Engineer: The target is a CDI immunity protein domain-containing protein from Bacillales, and the starting design is a 74-residue minibinder.

Target: MQSRKEEFEDFYEIFEQKNLKKNFIVIVLGQFVFNYDFIDILKGFLKEDVERRDTIGVVYSDEFDKNDEEYFGENKVLFYYGTDEDWEDIVTHEELCNYLEAACDFYIEKHPEHTEDTEKLLLKIKAKYNVKD

Starting design: RSEREERRNERWRRFMAEMNEKDLQEFLYILQIVYKKVEKAGYSDMSDEEREELMERLKEIIDIVKEELEERRQ

Backbone model:
Amino acid sequence: MQSRKEEFEDFYEIFEQKNLKKNFIVIVLGQFVFNYDFIDILKGFLKEDVERRDTIGVVYSDEFDKNDEEYFGENKVLFYYGTDEDWEDIVTHEELCNYLEAACDFYIEKHPEHTEDTEKLLLKIKAKYNVKD
Amino acid sequence: RSEREERRNERWRRFMAEMNEKDLQEFLYILQIVYKKVEKAGYSDMSDEEREELMERLKEIIDIVKEELEERRQ
Repeated sequence: MQSRKEEFEDFYEIFEQKNLKKNFIVIVLGQFVFNYDFIDILKGFLKEDVERRDTIGVVYSDEFDKNDEEYFGENKVLFYYGTDEDWEDIVTHEELCNYLEAACDFYIEKHPEHTEDTEKLLLKIKAKYNVKD
Repeated sequence: RSEREERRNERWRRFMAEMNEKDLQEFLYILQIVYKKVEKAGYSDMSDEEREELMERLKEIIDIVKEELEERRQ
């Protein structure tokens, strides 16, 4: 049986292999995979209403008016973790799909019984943002 | 240590206070993994200055987590 530390290392390795270099989005996705109901999380991405708490969460820029100081660009999604204000990453919808695909690949490997549901949700999210396979 | 830096560390301690020992140990693993990745130049998408700042901050938070874990295990 693989140790918990080794599981975290394997998770981060997938993003390294795919040349996905932003750190905080990977921390947040790791928490979603290991400590949340990941299928429900994927449904949240499809609805643009993802888990959001004081110290971990996902914010879509389109919830703000373009004239709002809090608006951070068209087709942008912000991931935050911890209590330091600079512990955040902003990604495009295309980048989001690349990170989600990597997380989904890990999740399917660990939970093959969820393969069909995970793949269907990822495809719907990609279609929503017009991202090609 | 500046007054701003101490307030940031206090917020981290509050965040960690809500974690049980298992969660805090896993948090330490995550911080150490990220530290090793950031330590390699070109590995993360950041400037040398941003990388150095993050490494210094990670090291500081890692030390705080280790101290908290040691205290709980006494």

How does the binder sit?

Analyst: Its three helices all reach the target. Helix 1 lays R11, W12 and F15 against the target's loops around T55 and G82 to W87. Helix 2 runs along the target's helical face, with I30, I33 and V34 over a patch formed by target F8, Y12 and I27, flanked by salt bridges from binder E26 to target R4 and binder K37 to target E16. The following loop passes target K21 and N23, and helix 3 brings L54, L58 and I61 onto target W87. All structures and binding outcomes here are computed, not measured.

Engineer: What happens with R11→I, Y29→F and M46→F in the binder?

Analyst: This variant is expected to be a much weaker binder than the start. Originally R11 rests on target T83, Y29 lies against target K5 and F8, and M46 grazes target N23. All become more hydrophobic, but the variant has no reliable modelled placement, so contacts cannot explain the result.

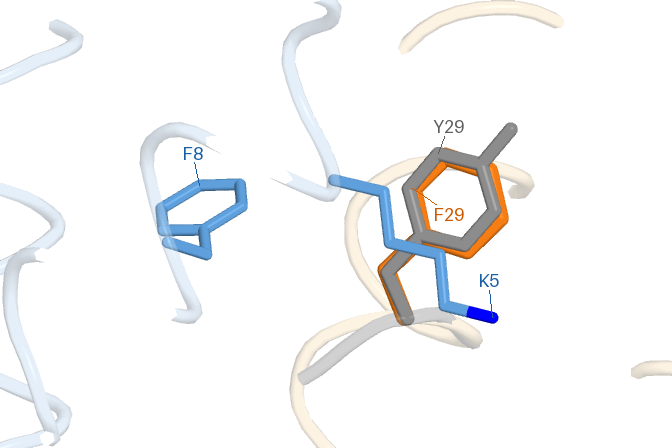
The Y29→F site with target K5 and F8, showing the old side chain in gray, the new one in orange and target residues in blue. These views use one predicted model apiece and draw its polar contacts as dashes; only those that persist from model to model count as bonds in the text.

Engineer: And W12→L, I33→H and R57→L?

Analyst: Again a much weaker binder is expected, and its position on the target is uncertain. The substitutions remove the indole that hydrogen-bonds to target T83 and D84, put a polar ring where I33 meets target F8 and Y12, and take away R57's charge opposite target D84. Any of these could matter.

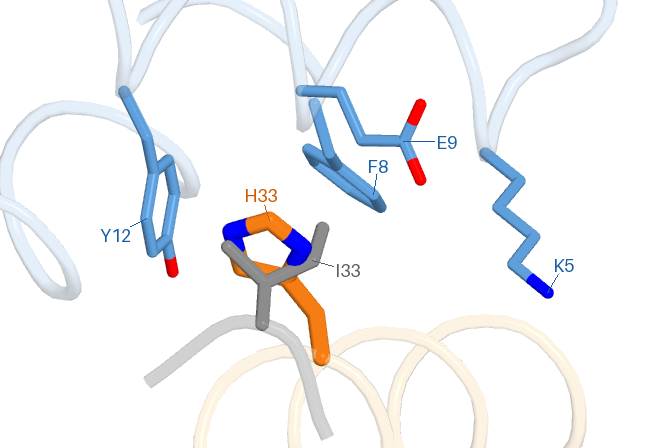
I33→H with target K5, F8, E9 and Y12.

Engineer: How about R11→E, Y29→A and L58→A?

Analyst: The prediction is a weaker binder. E11 still rests on target T83, but A29 reaches only target K5, losing F8, and A58 hardly meets target W87. Binder V34 and S44 also lose target N23. Thinner packing may contribute, as may an added negative charge near an acidic target loop.

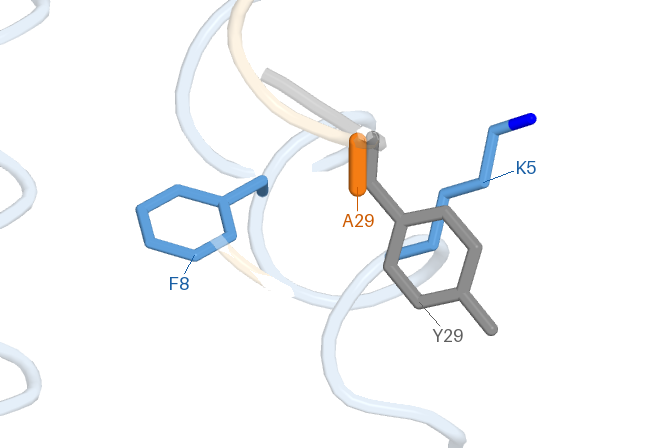
Y29→A with target K5 and F8.

Engineer: What do D45→N, R57→Q and L58→M do?

Analyst: Together they are expected to make a far weaker binder. N45 slips off target K21, while M58 stays on target W87. Q57 trades the salt bridge with target D84 for a hydrogen bond to W87, and binder W12 loses its bond to D84 too. That suggests the aspartate's partners matter.

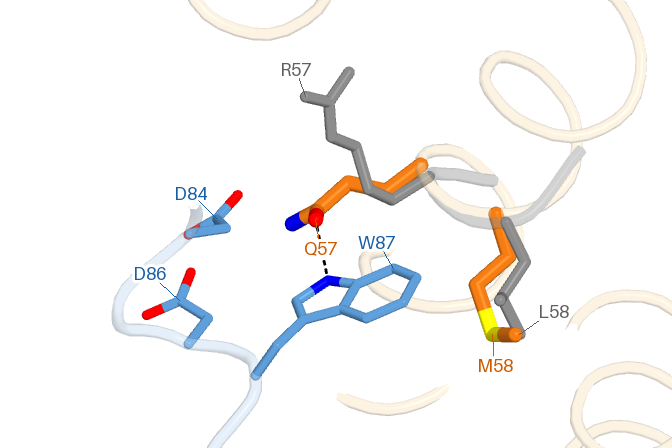
R57→Q and L58→M with target D84, D86 and W87.

Engineer: Suppose we take W12→M, K37→S and Y43→K.

Analyst: That is expected to be a weaker binder. M12 only brushes target T83, where tryptophan covered target G82, D84 and W87. S37 bonds to target N23 instead of contacting Y12 and E16, and K43 also leaves E16. Binder K40 picks up a salt bridge to that glutamate, apparently without making up the loss.

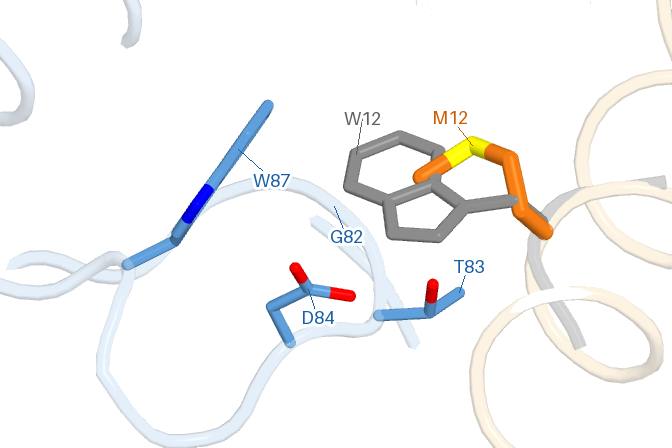
W12→M with target G82, T83, D84 and W87.

Engineer: Where do R11→Y, R57→K and I61→W leave the design?

Analyst: It is expected to be a much weaker binder, with no dependable bound arrangement to inspect. Lysine keeps the charge that faced target D84, while large rings replace side chains that touched target T83 and W87. Crowding is conceivable, but unconfirmed.

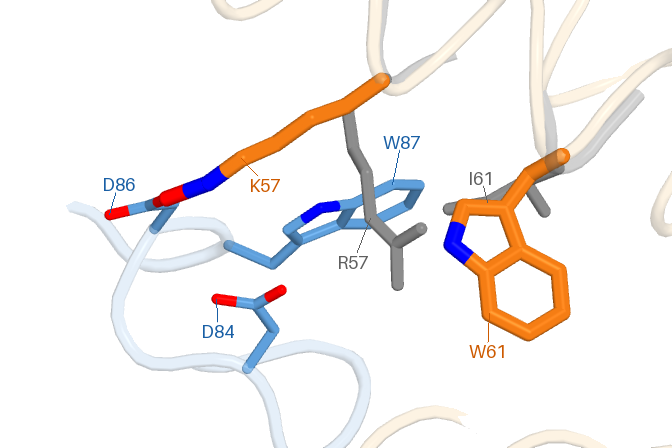
R57→K and I61→W with target D84, D86 and W87.

Engineer: What about E26→Q, L31→W and K37→Y on helix 2?

Analyst: Expect a far weaker binder. Q26 hydrogen-bonds to target R4 in place of the salt bridge. Y37 stacks against target Y12 and E16 and bonds to E13, but cannot form an ion pair. W31 extends beyond target W87 to I27 and Y81, so wider contact does not guarantee a better design.

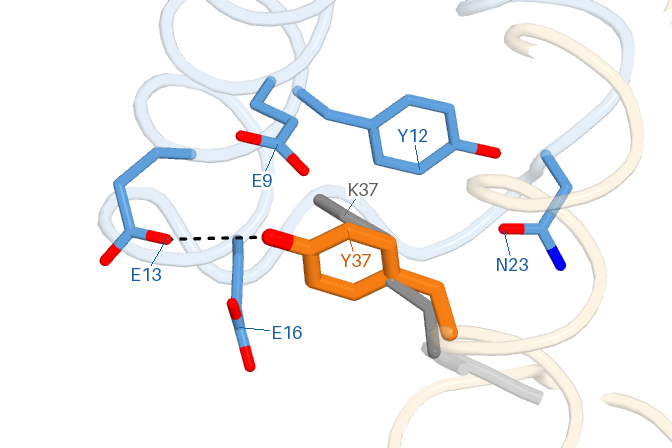
K37→Y with target E9, Y12, E13, E16 and N23.

Engineer: And R11→H, W12→H and V34→L?

Analyst: A much weaker binder is the expectation. H11 forms a backbone hydrogen bond with target T83, but H12 only skims T83 and D84, losing tryptophan's packing and hydrogen bonds. L34 shifts from target Y12 toward F24. Either a poorly covered target loop or extra bulk on helix 2 could be responsible.

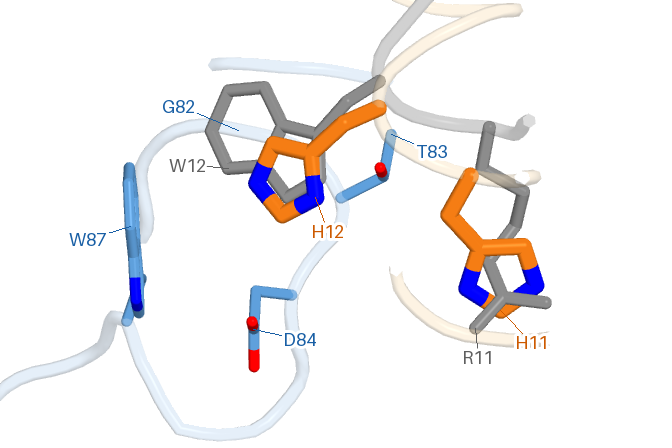
W12→H and R11→H with target G82, T83, D84 and W87.

Engineer: How do L31→I, L54→V and I61→M fare?

Analyst: They are expected to yield a much weaker binder, although all remain hydrophobic. I31 and M61 still meet target W87, but the shorter V54 leaves it and scarcely reaches target F24. Binder W12 and S44 lose hydrogen bonds to target D84 and N23. Shape around W87 seems to matter beyond oiliness alone.

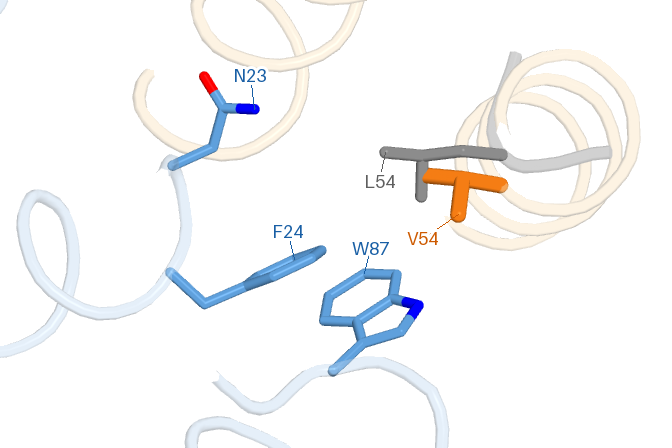
L54→V with target N23, F24 and W87.

Engineer: What comes of R11→K, F15→W and Y29→D?

Analyst: This is expected to be a stronger binder, and it becomes the running best with all three substitutions. K11 stays on target T83. W15 keeps phenylalanine's contacts with target T55 and T83, spreads onto Y81 and G82, and hydrogen-bonds to T55, as an indole can and a phenyl ring cannot. D29 gives up target F8 but lies against the oppositely charged K5. The tryptophan is a plausible contributor, though no variant isolates it.

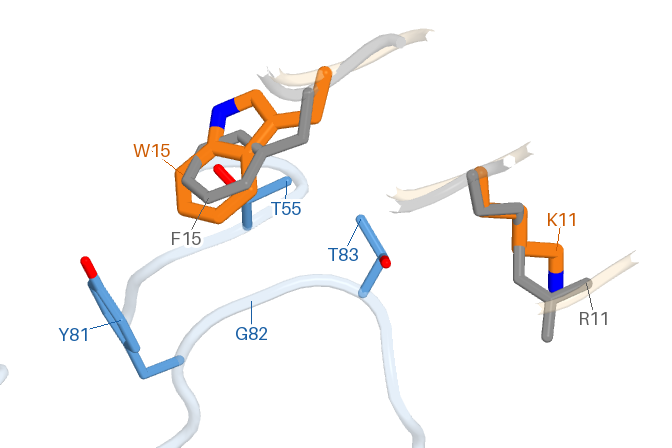
F15→W and R11→K with target T55, Y81, G82 and T83.

Engineer: From that design, what about W15→T, Y43→N and L54→P?

Analyst: Against the running best, a far weaker binder is expected. T15 retains only target T83, and N43 swaps packing for a hydrogen bond at target E16. P54 loses steady contact with target F24 and W87, and proline may also distort helix 3.

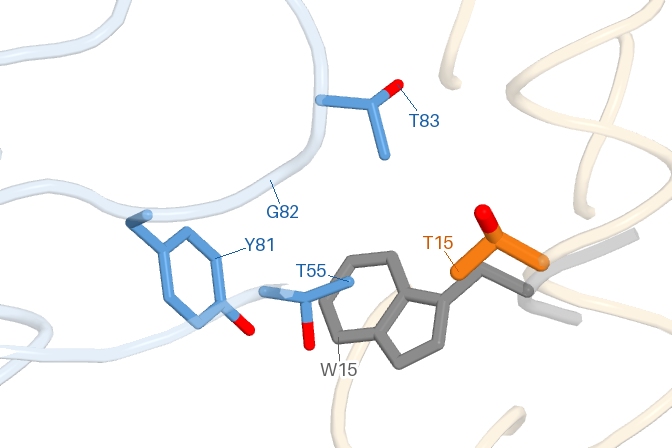
W15→T with target T55, Y81, G82 and T83.

Engineer: And D45→E, M46→D and R57→T?

Analyst: This too is expected to be a much weaker binder. The two loop positions lose their faint contacts around target K21 to N23. T57 still touches target W87 but cannot pair with D84, and binder R8 loses its salt bridges to target D84 and D86. Poorer charge matching at that loop is a likely factor.

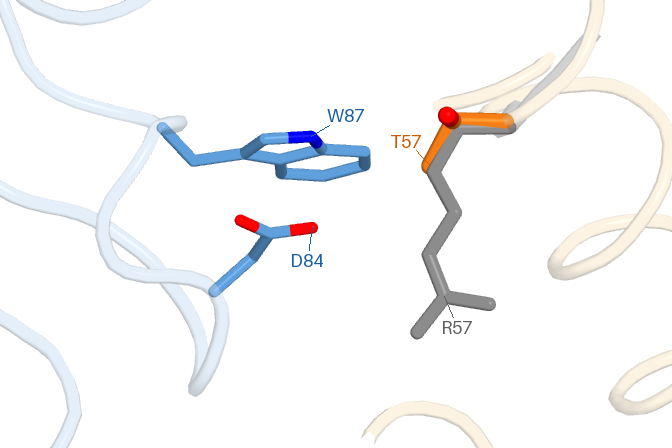
R57→T with target D84 and W87.

Engineer: What is the effect of R8→M, W12→R and I61→V?

Analyst: They are expected to give a much weaker binder. M8 cannot pair with target D84 and D86. R12 does pair with D84, but abandons target G82 and W87, and binder W15 comes off target Y81. V61 gains contact with W87, and new salt bridges reach target E85 and D86, yet these apparently cannot compensate.

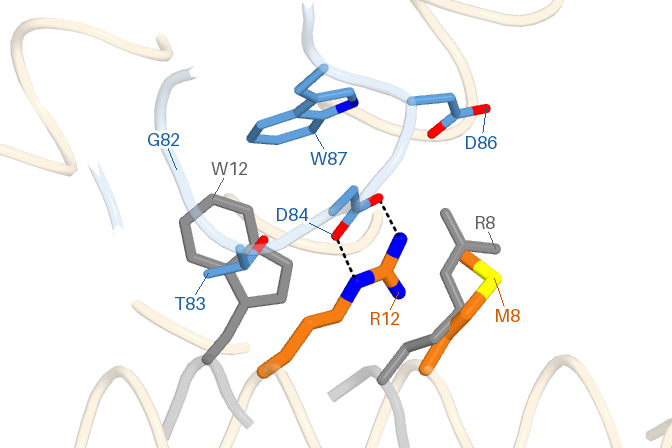
W12→R and R8→M with target G82, T83, D84, D86 and W87.

Engineer: How about W15→H, I33→Y and S44→Y?

Analyst: The expected result is a far weaker binder. H15 keeps the hydrogen bond to target T55 but no longer covers Y81, G82 or T83. Y33 loses target F8 and Y12, keeping only E9, while Y44 gains a bond to target N23. Hydrogen bonds seem a poor exchange for that lost packing.

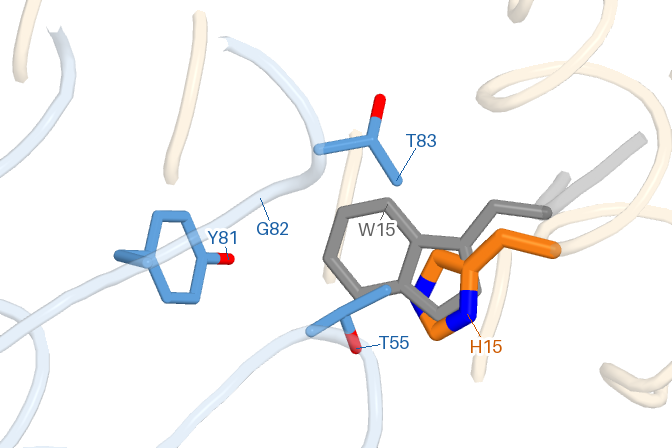
W15→H with target T55, Y81, G82 and T83.

Engineer: What if the substitutions are R8→S, I33→L and D45→F?

Analyst: Then it is expected to be a much weaker binder. S8 hydrogen-bonds to target D84, replacing the salt bridges to D84 and D86, and binder W15 leaves target T83. L33 keeps isoleucine's neighbours, and F45 settles against target K21 and K22. Lost charge may contribute, but the contacts hardly explain so large a drop.

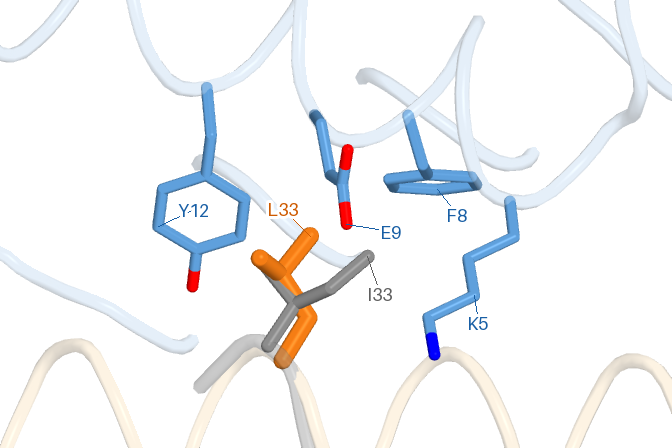
I33→L with target K5, F8, E9 and Y12.

Engineer: And K37→S, S44→T and E71→R?

Analyst: That is expected to be about as strong a binder as the running best, which stays in place. S37 still touches target Y12 and meets E16 with a hydrogen bond instead of a salt bridge. T44, like serine, only grazes target K21 and N23, and position 71 has no lasting contact either way. Lysine at 37 appears dispensable here.

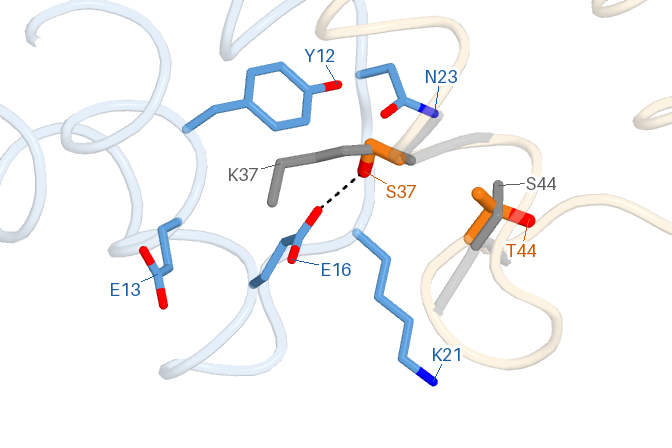
K37→S and S44→T with target Y12, E13, E16, K21 and N23.

Engineer: What do I33→M, K40→P and G42→Q produce?

Analyst: They are expected to produce a weaker binder. M33 keeps target F8, E9 and Y12, and Q42 keeps the backbone bond to target K21. P40 loses the salt bridge to target E16, and binder R8 loses target D86. Adding proline and removing glycine could also strain the binder's loop.

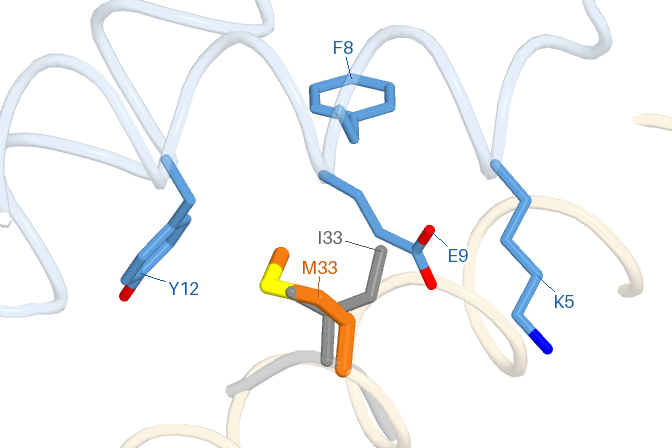
I33→M with target K5, F8, E9 and Y12.

Engineer: How does the design do with K11→R, W12→F and G42→N?

Analyst: It is expected to be a comparable binder, so the running best is unchanged. N42 preserves the backbone bond to target K21, but R11 and F12 merely brush target T83, and binder R8's salt bridges go. Binder E26 gains target F8 and N35. The contacts do not explain the even outcome well, and they caution against calling W12 or R8 essential.

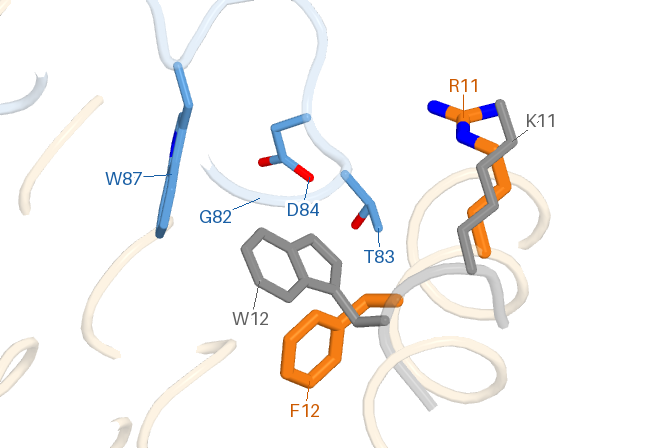
W12→F and K11→R with target G82, T83, D84 and W87.

Engineer: And R8→K, F27→H and I30→V?

Analyst: This variant is expected to be a stronger binder, and all three substitutions enter the running best. K8 pairs with target D84 and lies against it, though it drops D86. H27 keeps phenylalanine's contact with target Y81 and adds a hydrogen bond, while the smaller V30 still meets target F8 and I27. Binder W15 now reaches target I56, and W12 gains a backbone bond to target T83. Helix 1 may be seated better, but the credit cannot be divided.

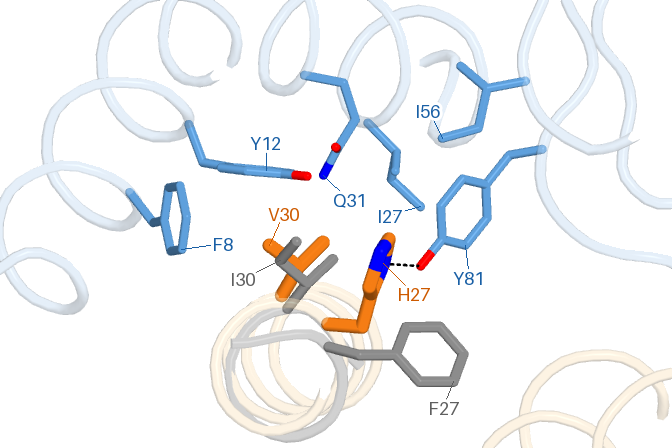
I30→V and F27→H with target F8, Y12, I27, Q31, I56 and Y81.

Engineer: Which design is best overall?

Analyst: That one, carrying R8→K, R11→K, F15→W, F27→H, Y29→D and I30→V. It is expected to be a stronger binder than the start, and its interface is modelled with confidence.

Final design: RSEREERKNEKWRRWMAEMNEKDLQEHLDVLQIVYKKVEKAGYSDMSDEEREELMERLKEIIDIVKEELEERRQ

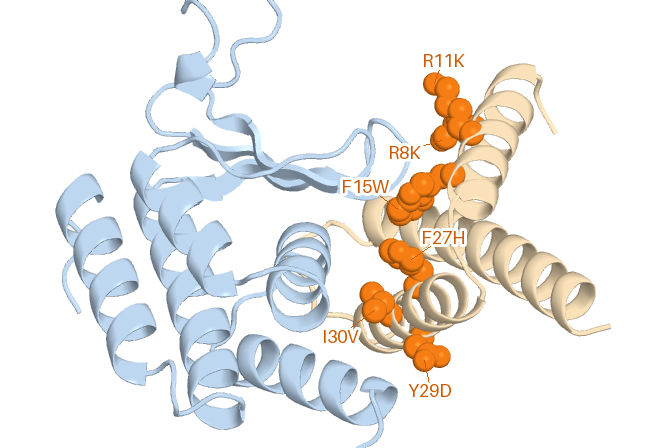
The whole final complex, with the target in pale blue, the binder in pale orange and side chains that differ from the start as orange spheres.

Engineer: What does this target want from a binder?

Analyst: Since substitutions always come in groups, each preference is an inference. The predictions favor rings that both pack and hydrogen-bond: binder W15 at target T55 and Y81, H27 at Y81, and W12 at the loop from G82 to W87, although one variant tolerates phenylalanine at 12. They favor positive side chains at binder 8 and 57, facing target D84, and every variant that replaces R57 fares much worse.

They also favor aliphatic side chains, with binder V30, I33 and V34 on the target's F8, Y12 and I27 patch, and L31, L54, L58 and I61 around target W87. At the edges, binder E26 and D29 complement target R4 and K5, and position 37 accepts lysine or serine near target E16.

The predictions argue against shrinking binder W15 or the leucines around target W87, replacing binder I33, adding bulky rings at 31 or 61, and placing proline at 40 or 54.